# Substitutions in a minibinder against 5-hydroxyisourate hydrolase

The target was bacterial 5-hydroxyisourate hydrolase.

Target sequence: MKKFFAFVLVLFFSAAISAQKKELYQLSSHILDITTGKPAPDVVIRLEQLSENNTWSLVSRKTTDANGRVGDFLPYGEIRHQGTYKLVFETAPYFKRQQRDSFYPWIEVVFAISDNQHYHVPITVSPFGYATYKGN

Starting minibinder: SSSGMSREQLRRLIEEIRGAIELVERRIARAERRIERGEDPEEAREELAQALDILEMLQDSLPHLEEQLNQ

This is the structural model for those sequences.
């Protein structure tokens, strides 16, 4: 049974790419379409930060790649990113392109960044529900 | 992380995730066979990597949702 070797090589390649982006960017996300079991490409994700006047300000607007990922939110540098953020997943147009109606016009996930560690905030989504958690 | 779903919605979502796991496991097995047989092996390796990422994400989602269902 030599399948273990091919499996290990693939995991190593994927992990190496992920590690490079974690060094450059503090926040990543990933969208999985539960009903297809596949990533959701071409989905707009907005990153917004809660400002001092208690309003949301747009920080960045990106689109998921072919693997359903955005890996380049919040570039590391001289600017610190601690604060309260939300990711706004514009999922309804994605479902509509597949001729499916979603209960959600979009999905918001609010979280805090409290240190300089990398944050991964993924979502699994169907037209009727979603799950999120703090990833690694 | 919880969305405030009803118990019925939560049960349905868990069932959808379990079904997706089965589909993804089949895709993993297919990609592994293609790699072993040398059938478009670079494409098959990319498909395997994607499927393994998806499987991990699905599996990571379940314990939280199952905990919510059982309170």
């Amino acid at each position: 049974m030599k399948k273990f070797f091919a499996f290990v090589l693939v995991l190593f390649f994927s992990a190496a790419i992920s590690a490079q982006k974690k060094e450059l960017y503090q926040l990543s996300s990933h969208i999985l379409d539960i009903t297809t079991g596949k990533p959701a490409p071409d989905v707009v994700i907005r990153l917004e930060q809660l400002s001092e006047n208690n309003t949301w300000s747009l920080v960045s607007r990106k689109t998921t790649d072919a693997n359903g990922r955005v890996g380049d939110f919040l570039p590391y540098g001289e600017i610190r990113h601690q604060g309260t953020y939300k990711l706004v997943f514009e999922t309804a147009p994605y479902f509509k392109r597949q001729q499916r109606d979603s209960f959600y016009p979009w999905i918001e996930v609010v979280f805090a960044i409290s240190d300089n560690q990398h944050y991964h905030v993924p979502i699994t989504v169907s037209p009727f529900g979603y799950a999120t958690y703090k990833g690694n | 992380s919880s969305s405030g779903m009803s118990r019925e919605q939560l049960r349905r979502l868990i069932e959808e995730i379990r079904g997706a796991i089965e589909l993804v496991e089949r895709r993993i097995a297919r990609a592994e066979r293609r790699i072993e047989r040398g059938e478009d092996p670079e494409e098959a390796r990319e498909e395997l990597a994607q499927a393994l990422d998806i499987l991990e994400m699905l599996q990571d989602s379940l314990p939280h949702l199952e905990e919510q269902l059982n309170q």

Every structure described here, and every gain, loss or lack of change, is a computed estimate rather than a measurement.

## S3A

Replacing the binder's S3 with alanine left it about as likely to bind as the starting design, by the model. This loop serine only grazed the target's Y130, and alanine did the same, so removing the hydroxyl probably cost little. The starting design remained the incumbent, the best design so far and the base for the next candidate.

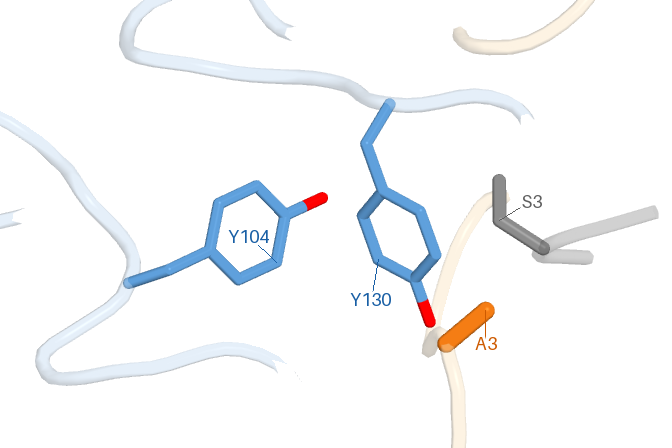
S3A near target Y104 and Y130, with the old side chain in gray, the new one in orange and target residues in blue. Here and below, any dashes link polar atoms that lie close in one sampled model; the text counts only contacts that most of the models share.

## E36Q

E36Q, in the binder's first helix, made no appreciable difference to the predicted likelihood of binding. The glutamate had brushed the target's K3, while glutamine found no lasting partner. Opposite charges attract, but this glancing encounter apparently contributed little, and E36 stayed.

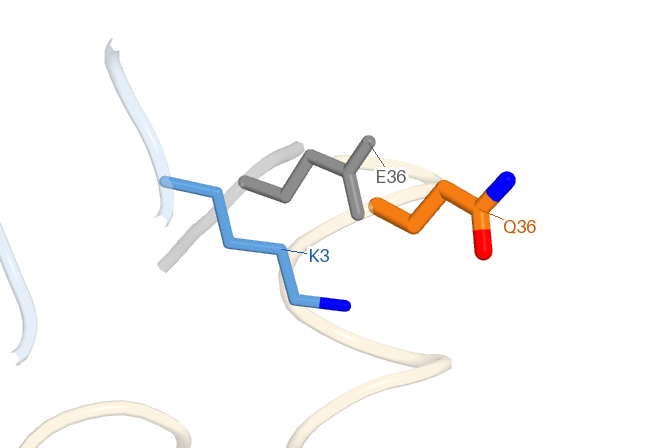
E36Q shown with the target's K3.

## Q68E

The model judged the Q68E candidate neither more nor less likely to bind than the incumbent. Position 68 lay near the end of the binder's second helix, where neither glutamine nor glutamate kept contact with the target. The added charge had no evident partner and was not carried forward.

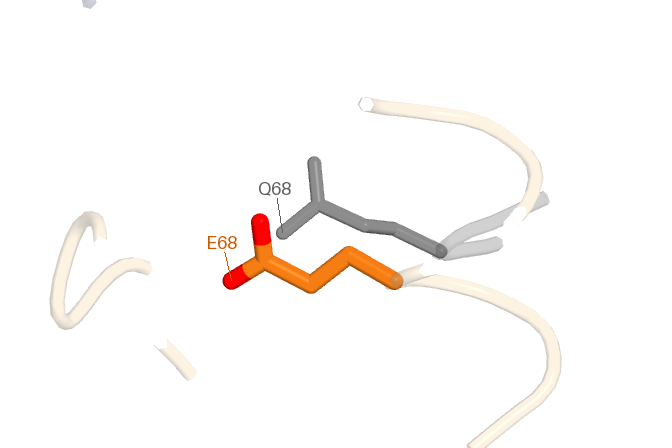
Q68E, with no target residue near enough to be drawn.

## L13Y

With L13Y in helix 1, the binder became far more likely to bind, by the model. Leucine had rested against the target's I34, G129 and Y130. Tyrosine kept those contacts, extended to target T124 and A131, and formed hydrogen bonds to the side chain of T124 and the backbone of T124 and V125. Nearby, the binder's E16 gained contact with target I34.

Tyrosine offers a broad ring for packing, tipped with a hydroxyl that can donate or accept a hydrogen bond. It probably suited this site because it covered the nonpolar surface while reaching polar groups that leucine could not satisfy. This candidate became the incumbent.

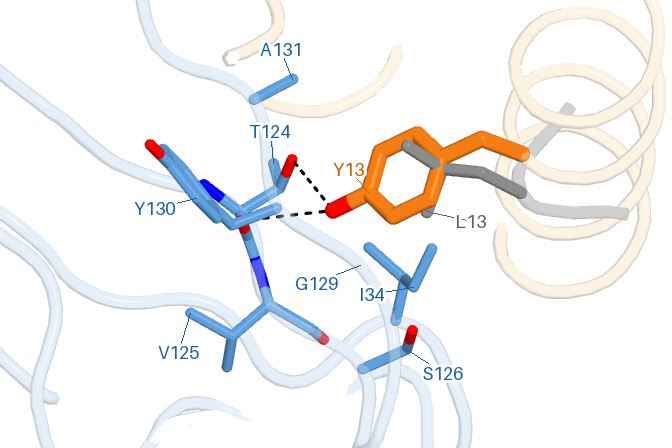
L13Y among target I34, T124, V125, S126, G129, Y130 and A131.

## E16G

On the Y13 background, E16G left the modelled chance of binding essentially level. The helix 1 glutamate had leaned on the target's I34 and hydrogen-bonded to its S126, whereas glycine only skimmed I34. Losing the whole side chain without a penalty suggested that these interactions were dispensable. The incumbent kept E16.

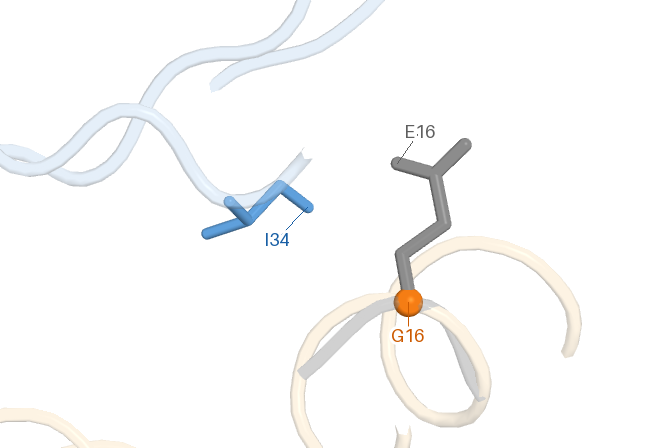
E16G beside target I34, with the old binder laid onto the new pose.

## M5W

A candidate carrying M5W came out about as likely to bind as the incumbent in the prediction. Methionine, in the binder's N-terminal loop, had hardly reached the target's Y130, while tryptophan settled against both G129 and Y130. The contacts did not explain why the extra packing brought no benefit, and the substitution was set aside.

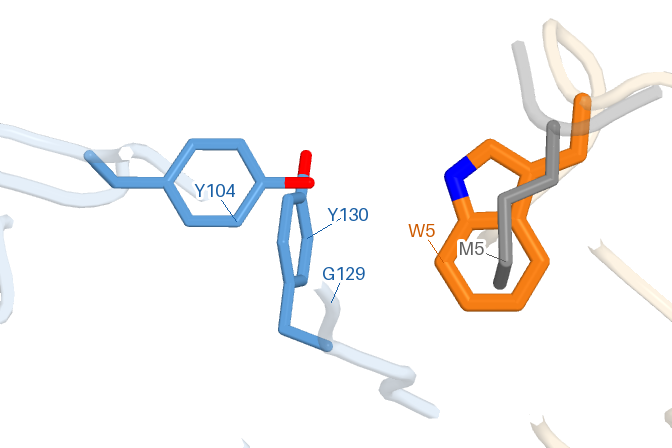
M5W with target Y104, G129 and Y130, the old binder superimposed on the new pose.

## E16M

By the model, E16M did not appreciably shift the odds of binding. Methionine preserved this helix 1 position's contact with target I34 but gave up the hydrogen bond to target S126. The binder's Y13 also lost its hydrogen bond to the backbone of target V125, which hinted that this bond was not essential.

Glutamate, glycine and methionine differ widely in size and charge, so their similar results pointed to a tolerant position. The incumbent was unchanged.

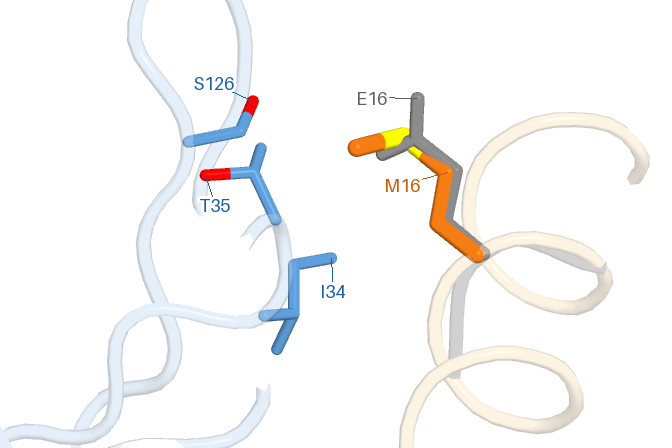
E16M near target I34, T35 and S126, with the old binder overlaid on the new pose.

## I54S

Substituting serine for I54 in helix 2 made the candidate far more likely to bind, according to the model. Isoleucine had touched the target's L32, G37, K38 and P39, and serine retained only L32. The binder's R27 also came close to the target's K38, a pairing of positive charges that would not ordinarily help.

The contacts alone did not account for so large a gain. One plausible reading is that the branched isoleucine crowded the target's G37 to P39 stretch, and that a smaller residue let the helix seat better. No hydrogen bond from the serine to the target appeared, making size a likelier explanation than polarity. The incumbent now carried L13Y/I54S.

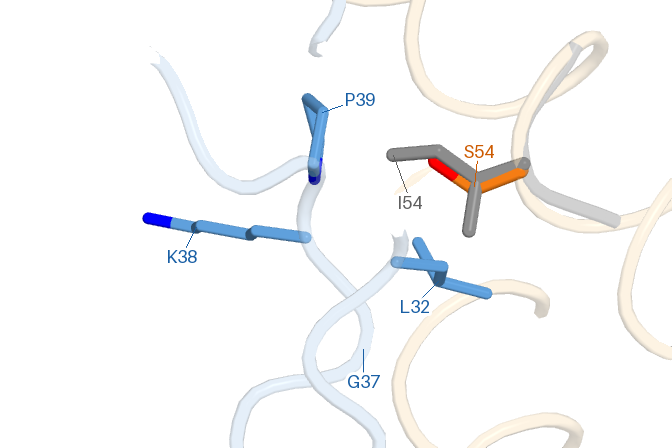
I54S with target L32, G37, K38 and P39, the old binder laid onto the new pose.

## S2N

Against the new incumbent, S2N was neutral for the predicted likelihood of binding. Serine, in the binder's N-terminal loop, had made only marginal contact with target Y130, and asparagine made none that persisted. There seemed to be little to lose here, and S2 was retained.

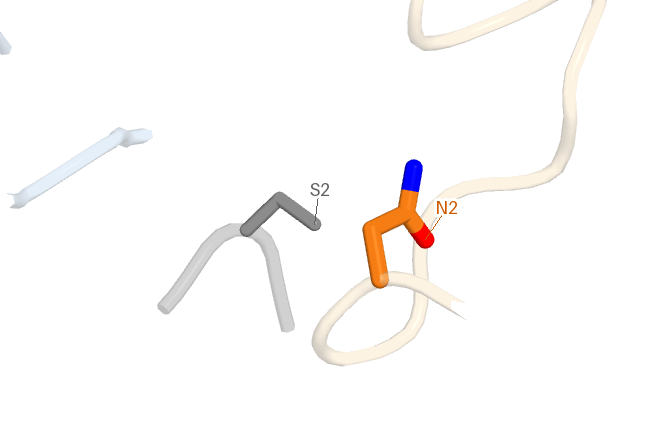
S2N, with the old binder superimposed on the new pose and no target residue close enough to show.

## S54W

The S54W candidate was far less likely to bind than the incumbent, by the model. Where serine had met only the target's L32, tryptophan pressed against L32, K38 and P39. Meanwhile the binder's Q50, one turn away along helix 2, lost its contact with target P39.

The large indole ring may have wedged the helix out of its preferred position. That interpretation fitted all three residues tried here: isoleucine and tryptophan each touched more of the target than serine did, and each fared much worse. S54 stayed.

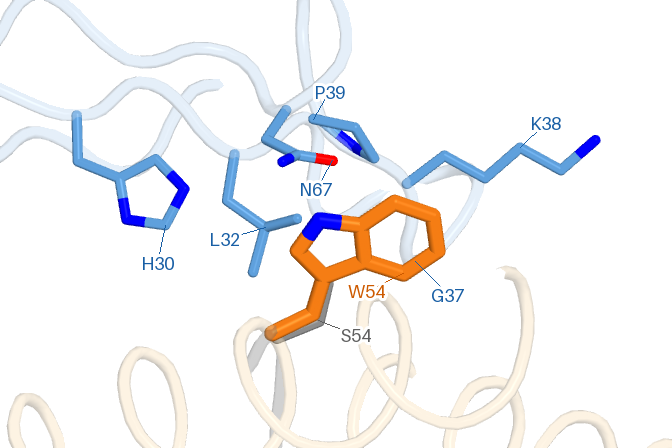
S54W among target H30, L32, G37, K38, P39 and N67.

## E46R

Reversing a charge on helix 2 with E46R left the computed likelihood of binding about where it was. Neither glutamate nor arginine engaged the target consistently, which probably explained the indifference. The substitution was not kept.

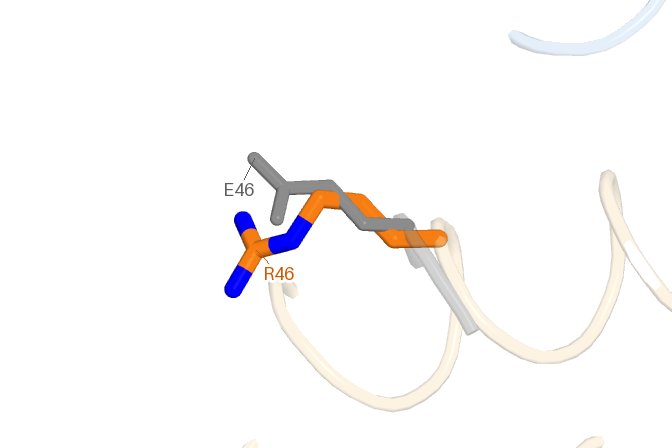
E46R, with no target residue within drawing range.

## R27Q

R27Q gave a candidate that the model found roughly as likely to bind as the incumbent. From helix 1, arginine had hydrogen-bonded to the backbone of target T36 and G37 while lying against the similarly charged K38. Glutamine kept only the backbone bond to T36.

Relief from charge repulsion may have offset the lost interactions, or none of them may have mattered much. The incumbent retained R27.

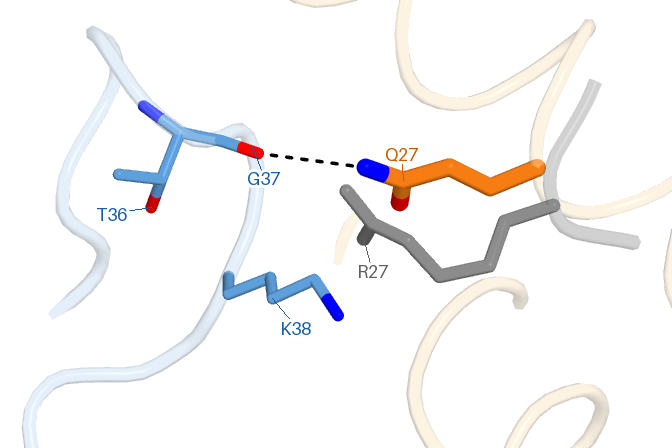
R27Q beside target T36, G37 and K38.

## E22R

Predicted binding was no more or less likely after E22R. This helix 1 position had no sustained contact with the target as either an acid or a base, so the reversal presumably left the interface alone. E22 remained in place.

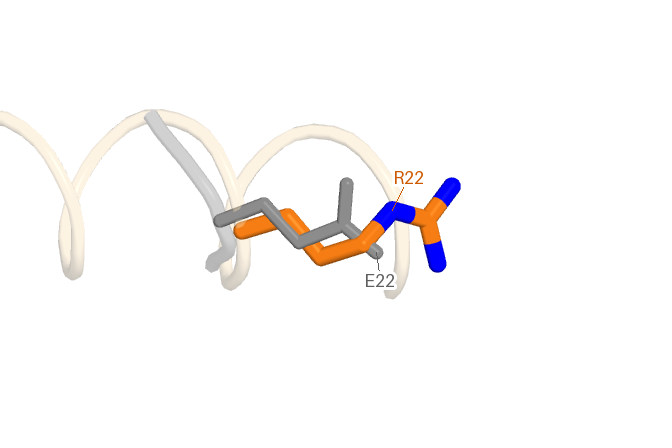
E22R, with no target residue close enough to appear.

## E15R

Another charge reversal in helix 1, E15R, had no notable effect on the modelled chance of binding. Glutamate had lacked a stable partner on the target, and the longer arginine did not acquire one. The incumbent stood.

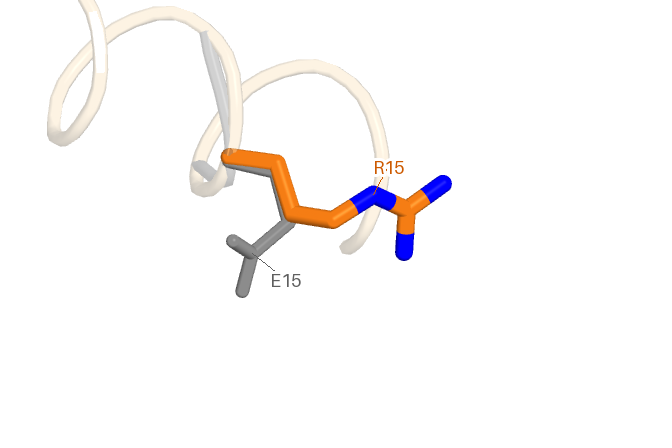
E15R, with the old binder overlaid on the new pose and no target residue near enough to draw.

## R27H

With R27H, the likelihood of binding stayed about the same, by the model. Histidine preserved arginine's hydrogen bond to the backbone of target T36 and its packing against target K38. It shed both the bond to the target's G37 backbone and the close pairing of like charges.

Arginine, glutamine and histidine all reached the T36 backbone, so these candidates did not isolate that bond's value. R27 was kept.

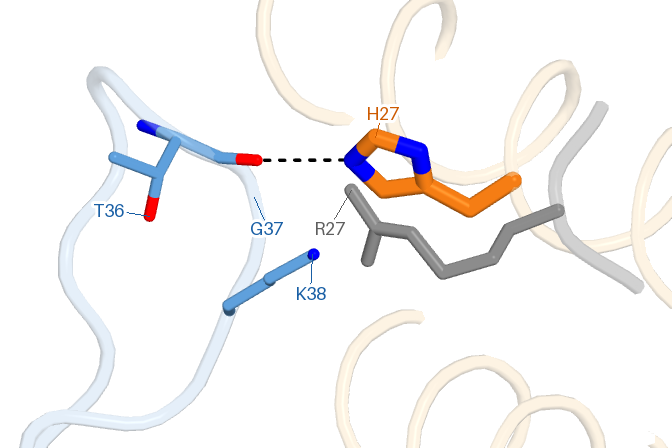
R27H with the target's T36, G37 and K38.

## S61W

Putting tryptophan in place of S61 in helix 2 made binding far less likely in the model. Serine had touched just the target's Y133, while tryptophan spread across P122, I123, T124, A131, T132 and Y133. On the other helix, the binder's R27 lost its hydrogen bond to the backbone of target T36.

That distant loss suggested that the binder had shifted to make room for the ring. A side chain can acquire many neighbours simply by being forced into a tight space, and this may have happened here. The incumbent kept S61.

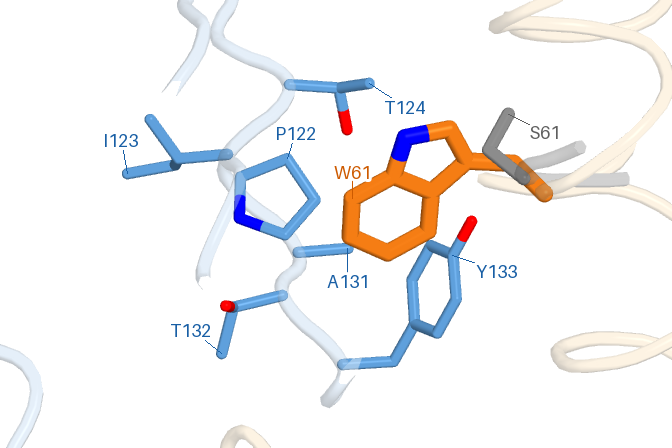
S61W among target P122, I123, T124, A131, T132 and Y133.

## M57L

The M57L candidate was on a par with the incumbent in its predicted likelihood of binding. Methionine, on helix 2, had lain across the target's H30, L32, P122, I123 and T124. The shorter leucine held on to H30, L32 and P122, and the hydrogen bond from this position's backbone to target Y133 survived. The shared contacts appeared sufficient, but leucine offered no advantage and was not adopted.

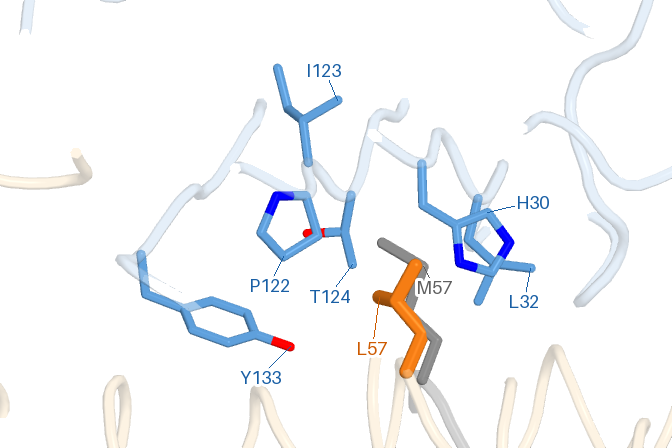
M57L with target H30, L32, P122, I123, T124 and Y133.

## The resulting design: L13Y/I54S

The best design overall carried L13Y/I54S. By the model it was far more likely to bind than the starting design, and its interface was predicted with confidence.

Final sequence: SSSGMSREQLRRYIEEIRGAIELVERRIARAERRIERGEDPEEAREELAQALDSLEMLQDSLPHLEEQLNQ

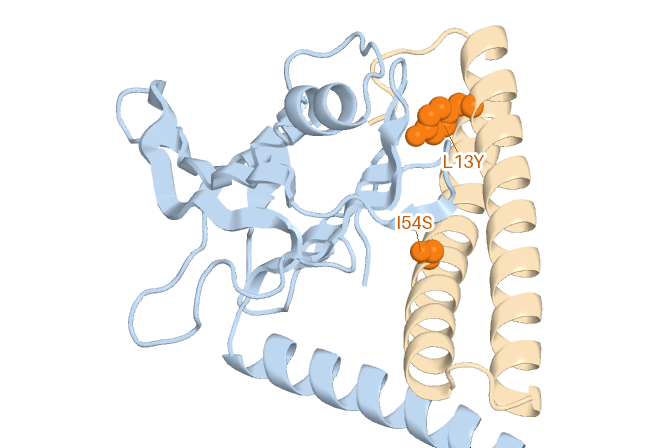
The whole final complex, with the target in pale blue, the binder in pale orange and the side chains that differ from the start as orange spheres.

## What the predictions favored

On helix 1, the predictions favored tyrosine at binder position 13, packed among target I34, G129, Y130 and A131 and hydrogen-bonded to T124. On helix 2, they favored a small side chain at position 54, beside target L32, and at position 61, beside target Y133. Either methionine or leucine served at position 57, against target H30, L32 and P122.

Around these positions, the binder's I17 and A20 covered target I34, L58 met target L32, L65 met target A131, and D53 formed a salt bridge with target R69. None of these was varied, so their importance could only be inferred from the modelled structure. Binder positions 16 and 27 tolerated the alternatives tried, and nothing was gained by altering the N-terminal loop or charges away from the interface.

The thing to avoid was bulk at binder positions 54 and 61, even when it added contacts. The predictions favored a binder that reached into the target with Y13 and kept those two helix 2 side chains small.